# An antibody interface on a LysM domain

The surface this antibody Fv covers is a largely helical patch with a tryptophan and a proline among polar and charged side chains, bordered by loops. It belongs to a LysM peptidoglycan-binding domain-containing protein from an Anaerolineae bacterium.

Target sequence: MQAKAEAAAQARDALGRGSQPVGTRGVLGGSERTHVVVAGDSLYKIAAHFYGNGNRWPEIFEANKDIIKNPRIIRPGQKLRIP

Starting antibody: VH: QVQLVESGGGLVQPGGSLRLSCAASGLTVSDYIMNWVRQAPGKGLEWVSVIFVSGRTRYADSVKGRFTISRHNSKNTLYLEMNSLRPEDTAVYYCARMVYGPDESSAVWGQGTTVTVSS VL: DIQLTQSPSSLSASVGDRVTITCQASQDIDDFLNWYQQKPGKAPKLLIYDASKLQTGVPSRFSASGSGTDFTFTISSLQPEDIATYYCQHYDFSTDTPSTFGGGTKVEIK

A model of the two together, with the target as the first chain:
């Protein structure tokens, strides 16, 4: 939760609430969404999908340190928190 | 063409302050993990600070509490505010986009700006 | 924190010689190690990333290998334009020190 809270707090001003779909505007306390890893995924690609910027992959890594020990190694079936 | 250009270096007395700037063109500073790295005369490279896309920052122990990395997104500029300067802070200061993980773009470095801390 | 020890600190070799530089990490860093070239008066240039992967546009005479604690950088046939100082660099976002550099190896032509 610490990494999710920090990422959400840091991202709020940089992302602007207007860049998100209207349906998600009222989400409180940051993101609680998750992603189940499939073959061919990387943290960079997942970040590109969810944030529009693959360079945000460290935020996903920090939120999932209990699961991911090496940020280059994620395995199909892992359920990752997307902050 | 991607380019980083540092400025703001100069001669300052111990205990003084300077703010370095890094103007970017061909890349958007707020989309990348951006760094300051320094090199003392005749010495090797030393990492100084990083700002992540999220805005979170980290600092080398030698500068923690004295230096602040920041960026101004509309100016597309990275900054390093340096306070309580010491003679050992004398160096060429580079701003850089470095490779830090899978699928990242190639590294981009500026040509550096010189800071001299001397009486 | 991670310390990187490069060897040798300097070397002198002839054009066409095979040049080998080593970098030893104080603890296991997997393959999170890059190699840079810095020519006099210039900014560093990335040559090798993630222990062994050649950056686009870098000549094939440059190569590198290793994982864990022991890393090797090789110039298969030294050229005059390879006069430079070479640095290994480790990165790790799991700590407060996400990047560290080795002490450098100065390469000269005899």
């Amino acid at each position: 939760m610490q990494a999710k809270a920090e990422a959400a707090a840091q991202a709020r001003d940089a992302l602007g609430r207007g860049s998100q779909p209207v349906g998600t505007r009222g989400v409180l306390g940051g993101s609680e969404r998750t992603h189940v890893v499939v073959a061919g995924d990387s943290l960079y690609k997942i970040a590109a999908h969810f944030y529009g910027n693959g360079n945000r992959w460290p935020e996903i890594f920090e939120a999932n340190k209990d699961i991911i020990k090496n940020p280059r190694i994620i395995r199909p079936g892992q359920k990752l928190r997307i902050p | 063409q991607v380019q980083l250009v540092e400025s703001g270096g100069g001669l300052v007395q111990p205990g003084g302050s300077l703010r370095l700037s890094c103007a970017a063109s061909g890349l958007t500073v707020s989309d990348y993990i951006m760094n300051w790295v320094r090199q003392a005369p005749g010495k090797g490279l030393e990492w100084v600070s990083v700002i992540f896309v999220s805005g979170r920052t980290r600092y080398a122990d030698s500068v923690k509490g004295r230096f602040t990395i920041s960026r101004h997104n509309s100016k597309n500029t990275l900054y390093l505010e340096m306070n309580s300067l010491r003679p050992e802070d004398t160096a060429v200061y580079y701003c850089a986009r470095m490779v830090y993980g899978p699928d990242e773009s190639s590294a981009v470095w500026g040509q550096g700006t010189t800071v001299t801390v001397s009486s | 924190d991670i310390q990187l020890t490069q060897s040798p600190s300097s070397l002198s070799a002839s054009v066409g010689d095979r040049v080998t530089i080593t970098c030893q990490a104080s603890q296991d860093i997997d393959d999170f190690l890059n190699w840079y070239q810095q020519k006099p008066g210039k900014a560093p240039k990335l040559l090798i990333y993630d222990a062994s992967k050649l950056q686009t546009g870098v000549p094939s005479r440059f190569s590198a290998s290793g994982s864990g604690t022991d890393f090797t950088f090789t110039i298969s046939s030294l050229q005059p334009e390879d006069i430079a100082t070479y640095y290994c660099q480790h990165y790790d976002f799991s700590t407060d020190t996400p990047s560290t550099f080795g002490g450098g190896t100065k390469v000269e032509i005899k």

Numbering runs sequentially along each chain rather than following an antibody scheme. All structures and binding outcomes here are computed, not measured.

## Target Asn55 and its surroundings

The first variant changes heavy-chain aspartate 31 to leucine, heavy-chain serine 54 to proline and light-chain aspartate 30 to glutamate. The original residues, respectively, form backbone hydrogen bonds with target Asn53 and Asn55, rest against Glu59 and hydrogen-bond to Asn70. Together the mutations make for a worse predicted binder. No reliable pose emerges, so contacts cannot explain why.

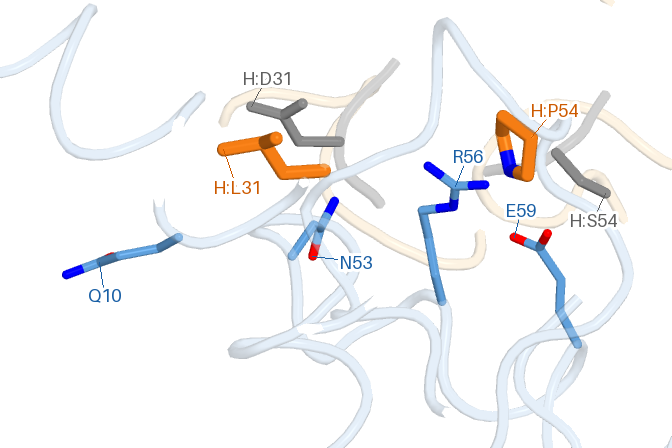
Heavy-chain aspartate 31 to leucine and serine 54 to proline, with old side chains gray, new ones orange, and target Gln10, Asn53, Arg56 and Glu59 blue. Only one of the repeated predictions is pictured each time, with dashes for its possible hydrogen bonds; the text goes by what most predictions agree on, which may be fewer bonds.

Again from the start, the next mutation is heavy-chain tyrosine 32 to asparagine. The tyrosine lies against target Asn55. The predicted bond with the target is far stronger. Asparagine hydrogen-bonds to Asn55, whose amide probably suits a compact polar partner better than a ring. This variant becomes the current lead.

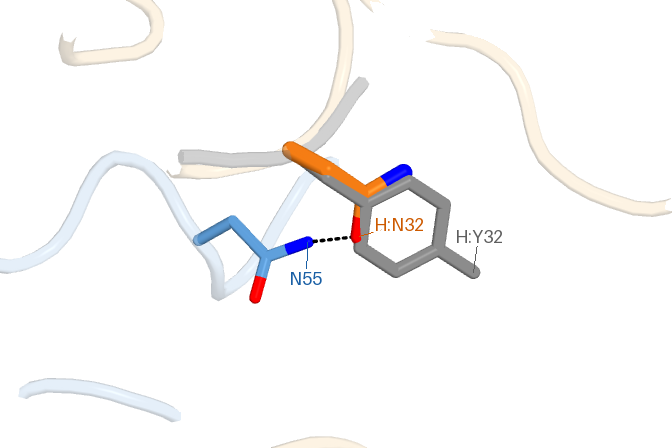
Heavy-chain tyrosine 32 to asparagine, beside target Asn55.

Light-chain threonine 95 to serine removes a methyl group from a residue with no stable target contact. Predicted recognition is poorer than in the current lead. Serine makes no lasting contact either, but the pose shifts, suggesting an indirect effect through loop shape.

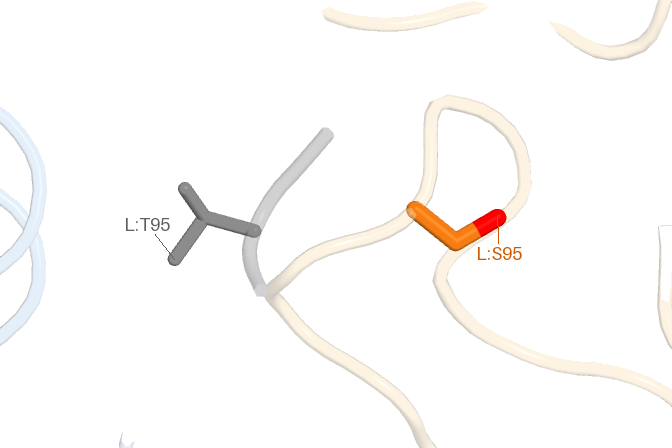
Light-chain threonine 95 to serine, with the old binder overlaid on the new pose.

That same mutation now joins light-chain aspartate 96 to glycine and heavy-chain asparagine 32 to tyrosine. Of the old residues, only the asparagine steadily engages the target, at Asn55. The modeled complex suggests much looser binding. Packing replaces the hydrogen bond, heavy-chain Phe52 leaves target Pro58, and both light-chain positions stay unengaged. Given the single mutations, the tyrosine and serine probably both contribute.

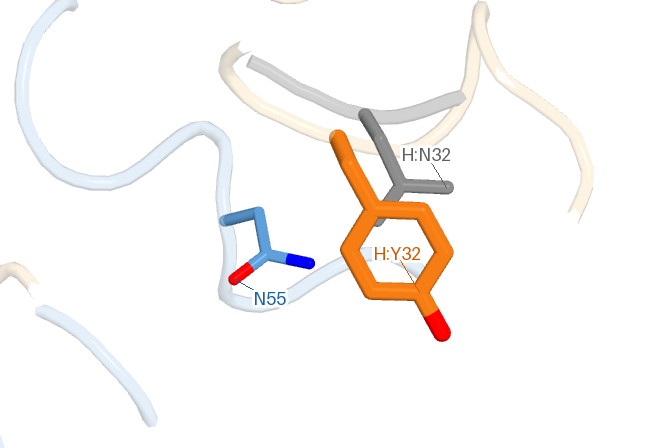
Heavy-chain asparagine 32 to tyrosine, overlaid beside target Asn55.

## Across the helical face to target Arg72

The next variant combines heavy-chain serine 54 to tyrosine, heavy-chain tyrosine 100 to alanine and light-chain aspartate 50 to asparagine. The old residues, respectively, touch target Glu59, graze Trp57 and form a salt bridge with Arg72. The result is a far worse predicted binder. In a shifted pose, the new tyrosine meets Glu59, alanine makes a backbone hydrogen bond to Trp57, and asparagine still touches Arg72. Losing the charge pair may hurt, but its share is not isolated.

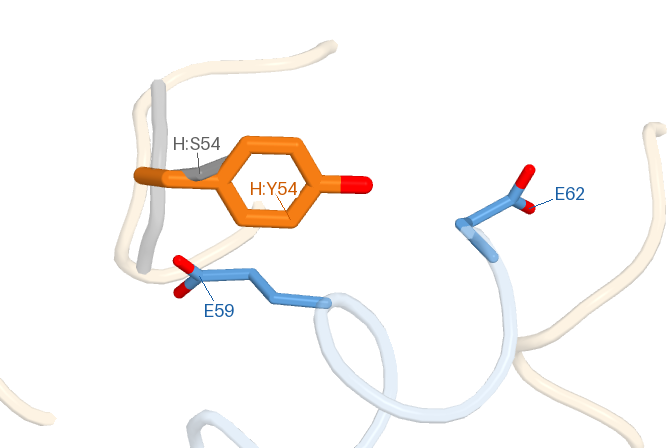
Heavy-chain serine 54 to tyrosine, near target Glu59 and Glu62.

Heavy-chain asparagine 32 to aspartate puts a charge on the hydrogen-bond partner of target Asn55. Computed binding is weaker than in the current lead. The hydrogen bond survives, while heavy-chain Phe52 loses target Pro58. A hydrogen bond alone seems insufficient; the neutral amide, able to donate as well as accept, may fit better.

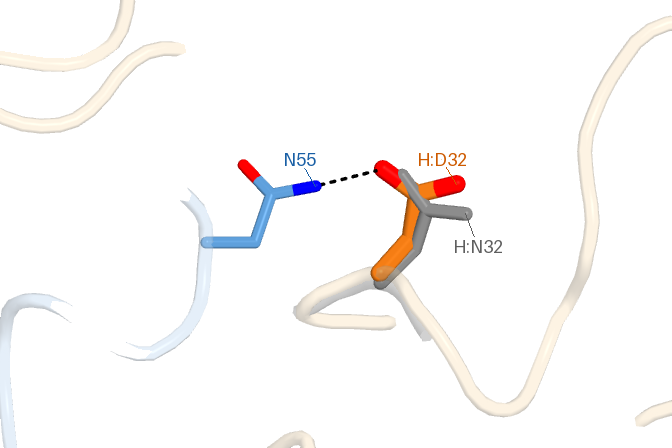
Heavy-chain asparagine 32 to aspartate, beside target Asn55.

Next come heavy-chain aspartate 31 to asparagine, heavy-chain aspartate 103 to tryptophan and light-chain aspartate 96 to arginine. The first aspartate has backbone hydrogen bonds with target Asn53 and Asn55, the second hydrogen-bonds to Ser42 and touches Tyr44, and the third lacks a steady partner. Predicted recognition is poorer. Tryptophan spreads over target Ser42, Leu43, Tyr44 and Trp57, and light-chain Ser94 reaches target Lys65. However, the pose moves, and heavy-chain Asn31, Asn32 and Phe52 lose their links to target Asn53, Asn55 and Pro58, respectively. These losses may outweigh the added packing.

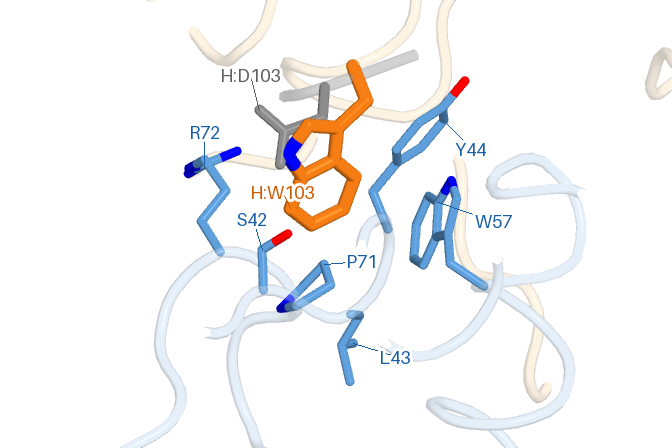
Heavy-chain aspartate 103 to tryptophan, overlaid near target Ser42, Leu43, Tyr44 and Trp57.

Light-chain aspartate 50 to glutamate lengthens an acid paired with target Arg72. The modeled complex suggests essentially unchanged binding, and the mutation is not kept. Glutamate touches Arg72 without the salt bridge, while heavy-chain Tyr100 settles against target Trp57, perhaps compensating.

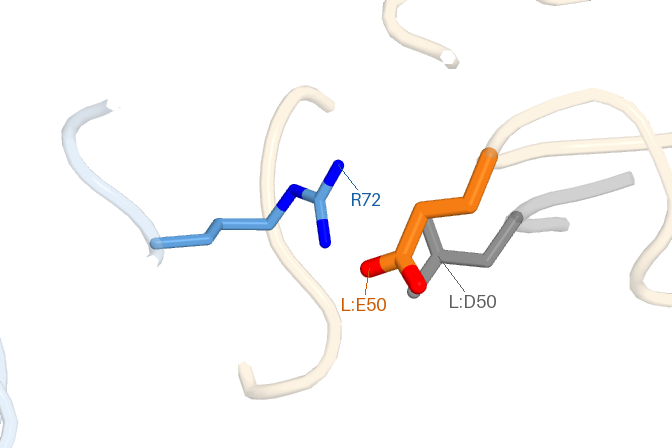
Light-chain aspartate 50 to glutamate, beside target Arg72.

Another variant changes heavy-chain asparagine 32 to serine, heavy-chain isoleucine 33 to leucine and light-chain phenylalanine 32 to isoleucine. The asparagine hydrogen-bonds to target Asn55, the old isoleucine meets Pro58, and the phenylalanine covers Asn70 and Arg72. These mutations make for a worse predicted binder. Leucine retains Pro58, but serine only brushes Asn55 and the new isoleucine keeps just Asn70. The smaller side chains plausibly lack reach.

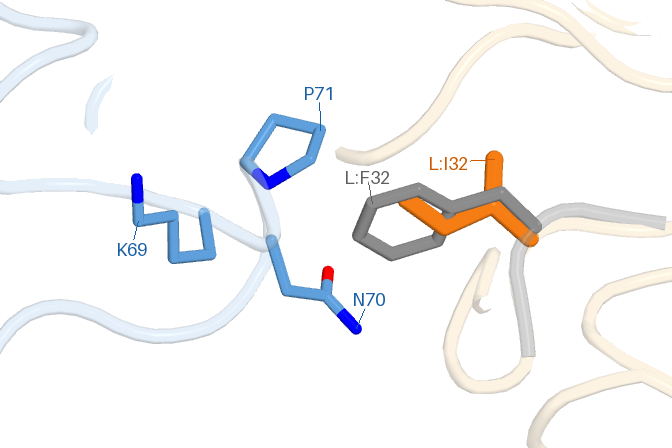
Light-chain phenylalanine 32 to isoleucine, overlaid near target Lys69, Asn70 and Pro71.

Heavy-chain asparagine 32 to alanine comes with light-chain aspartate 30 to leucine and light-chain tyrosine 91 to isoleucine. The asparagine bonds to target Asn55, while the other two skim Asn70 and Arg72, respectively. The expected bond with the target is weaker. Leucine nestles against Asn70, but alanine hardly reaches Asn55, isoleucine has no stable contact, and light-chain Phe93 leaves target Trp57. The missing hydrogen bond is one likely contributor.

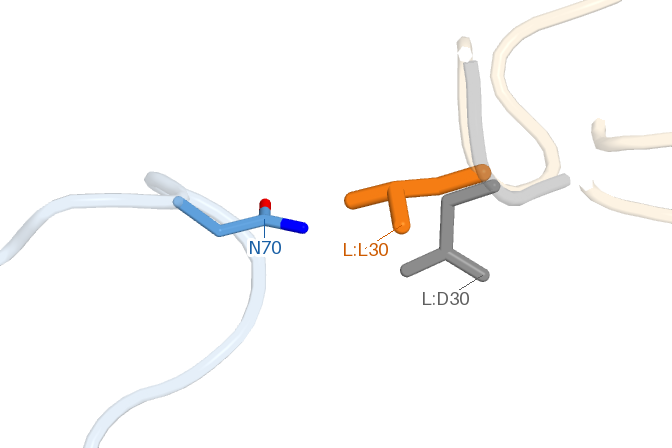
Light-chain aspartate 30 to leucine, overlaid beside target Asn70.

## The heavy-chain loops from target Ser42 to Glu59

The next mutations are heavy-chain valine 99 to arginine, heavy-chain aspartate 103 to glutamate and light-chain aspartate 30 to serine. The valine has no steady partner, the heavy-chain aspartate hydrogen-bonds to target Ser42 and touches Tyr44, and the light-chain aspartate grazes Asn70. Predicted recognition is better, and all three mutations enter the current lead.

In a shifted pose, glutamate keeps the old contacts and adds a backbone hydrogen bond to target Tyr44, plus packing and a salt bridge with Lys45. The arginine has no stable contact, and the serine only grazes Asn70. Glutamate's extra methylene may supply useful reach, although no variant tests it alone.

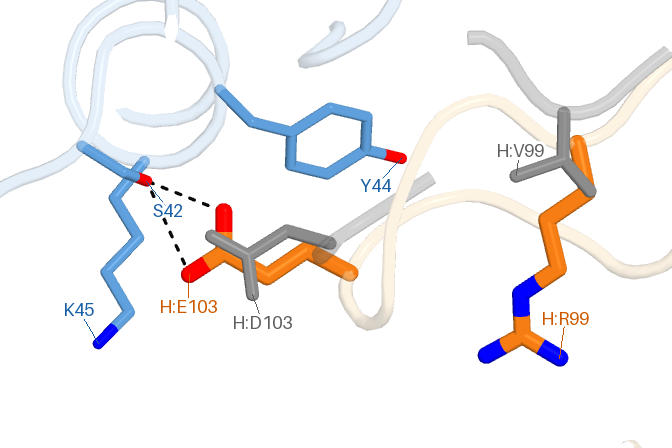
Heavy-chain aspartate 103 to glutamate and valine 99 to arginine, with target Ser42, Tyr44 and Lys45.

Heavy-chain tyrosine 100 to glutamate replaces a residue that now lies against target Trp57 and Arg72, with a backbone hydrogen bond to the latter. The modeled complex suggests far looser binding. Glutamate scarcely meets Trp57, the pose shifts, and heavy-chain Pro102 moves onto target Trp57, Pro71 and Arg72. Heavy-chain Glu103 loses its Ser42 hydrogen bond and its hold on target Lys45, so the ring probably helps position the whole loop.

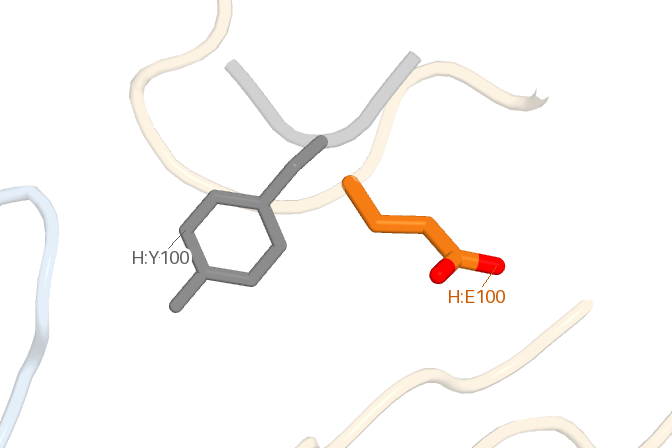
Heavy-chain tyrosine 100 to glutamate, with the old binder overlaid on the new pose.

Heavy-chain serine 54 to phenylalanine enlarges a residue resting on target Glu59. It makes for a far worse predicted binder. The ring still meets Glu59, but the pose moves: light-chain Phe32 gains target Pro71, while heavy-chain Glu103 loses its salt bridge. Bulk here may displace the antibody, consistent with the earlier tyrosine at this position.

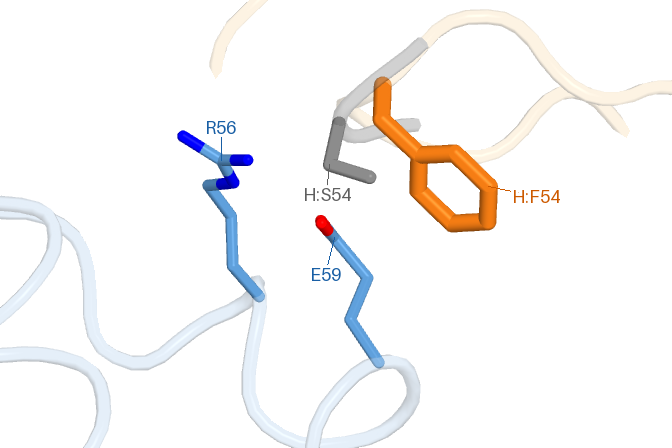
Heavy-chain serine 54 to phenylalanine, near target Arg56 and Glu59.

Heavy-chain tyrosine 100 to methionine accompanies heavy-chain glutamate 104 to leucine and light-chain aspartate 50 to glutamate. The tyrosine spans target Trp57 and Arg72, the old glutamate touches Tyr44 and hydrogen-bonds to Trp57, and the aspartate pairs with Arg72. Computed binding is weaker than in the current lead. The Arg72 salt bridge persists, but methionine only brushes Trp57, as leucine does Tyr44. As the pose shifts, heavy-chain Pro102 meets target Trp57 and Arg72, and heavy-chain Glu103 trades its Ser42 and Lys45 links for a hydrogen bond to Trp57. Loop rearrangement is again a plausible cause.

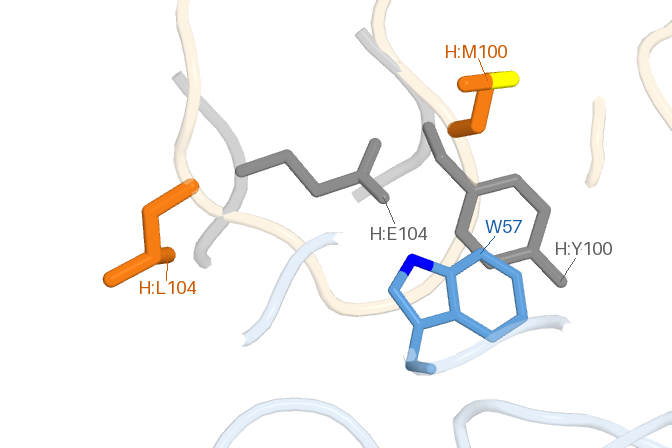
Heavy-chain tyrosine 100 to methionine and glutamate 104 to leucine, overlaid near target Trp57.

## Target Arg72 and Glu62

A further variant changes heavy-chain glycine 101 to serine, light-chain phenylalanine 32 to aspartate and light-chain aspartate 96 to glycine. Only the phenylalanine has steady contacts, with target Asn70 and Arg72. Predicted recognition is about the same, and the current lead stays. The new aspartate forms a salt bridge with Arg72, which serine skims, and light-chain Phe93 reaches target Phe61. The shifted pose lacks the Asn70 packing and the Lys45 salt bridge, so gains and losses may cancel.

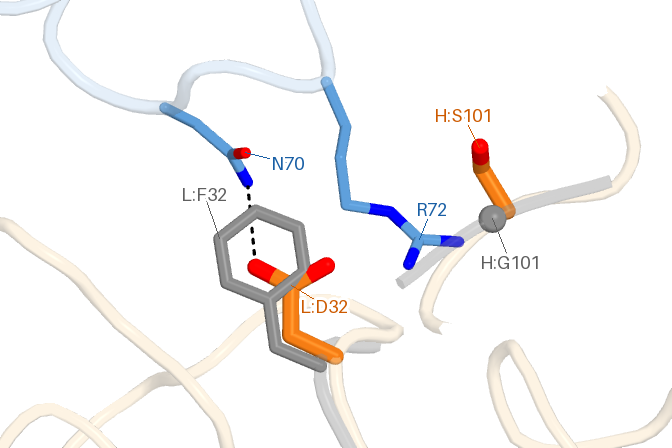
Light-chain phenylalanine 32 to aspartate and heavy-chain glycine 101 to serine, overlaid near target Asn70 and Arg72.

Heavy-chain arginine 56 to glycine removes a side chain that leans on target Glu62 and forms a salt bridge with it. The modeled complex suggests much looser binding. Glycine has no lasting contact and the antibody adopts a different pose, implying that this charge pair helps set its orientation.

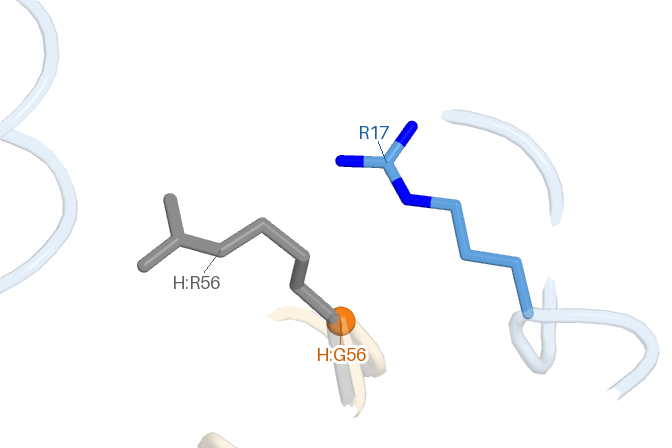
Heavy-chain arginine 56 to glycine, overlaid on the new pose with target Arg17.

## The whole interface

The best design overall carries heavy-chain tyrosine 32 to asparagine, valine 99 to arginine and aspartate 103 to glutamate, plus light-chain aspartate 30 to serine. It is predicted to bind far better than the start, with a confidently modeled interface.

Final antibody: VH: QVQLVESGGGLVQPGGSLRLSCAASGLTVSDNIMNWVRQAPGKGLEWVSVIFVSGRTRYADSVKGRFTISRHNSKNTLYLEMNSLRPEDTAVYYCARMRYGPEESSAVWGQGTTVTVSS VL: DIQLTQSPSSLSASVGDRVTITCQASQDISDFLNWYQQKPGKAPKLLIYDASKLQTGVPSRFSASGSGTDFTFTISSLQPEDIATYYCQHYDFSTDTPSTFGGGTKVEIK

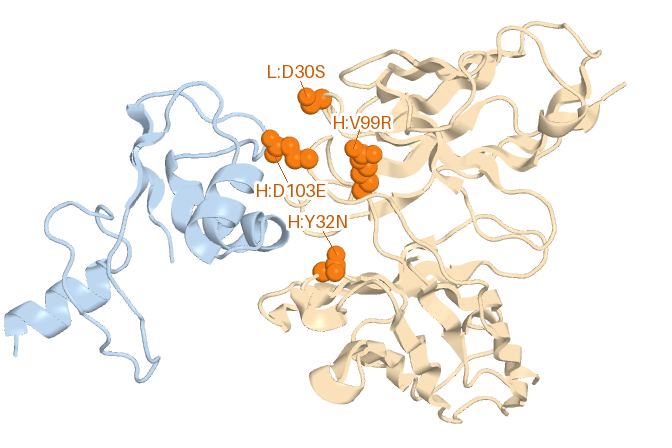
The final complex, with the target pale blue, the binder pale orange and mutated side chains as orange spheres.

The predictions favor a neutral amide at heavy-chain 32 for target Asn55, a small residue at heavy-chain 54 beside Glu59, arginine at heavy-chain 56 for Glu62, and tyrosine at heavy-chain 100 against Trp57 and Arg72. Single mutations support each choice.

With less direct evidence, they favor glutamates at heavy-chain 103 and 104 for target Ser42, Tyr44, Lys45 and Trp57. Hydrophobic heavy-chain Ile33 and Phe52 cover target Pro58, and light-chain Phe93 meets Trp57. Light-chain Asp31, Phe32 and Asp50 surround target Arg72, where some alternative acids appear tolerated.

The predictions argue against bulky rings at heavy-chain 54, replacing heavy-chain Asn32, Arg56 or Tyr100, and assuming that a residue without contacts, such as light-chain Thr95, is free to change. They favor new contacts that leave the rest of the interface in place.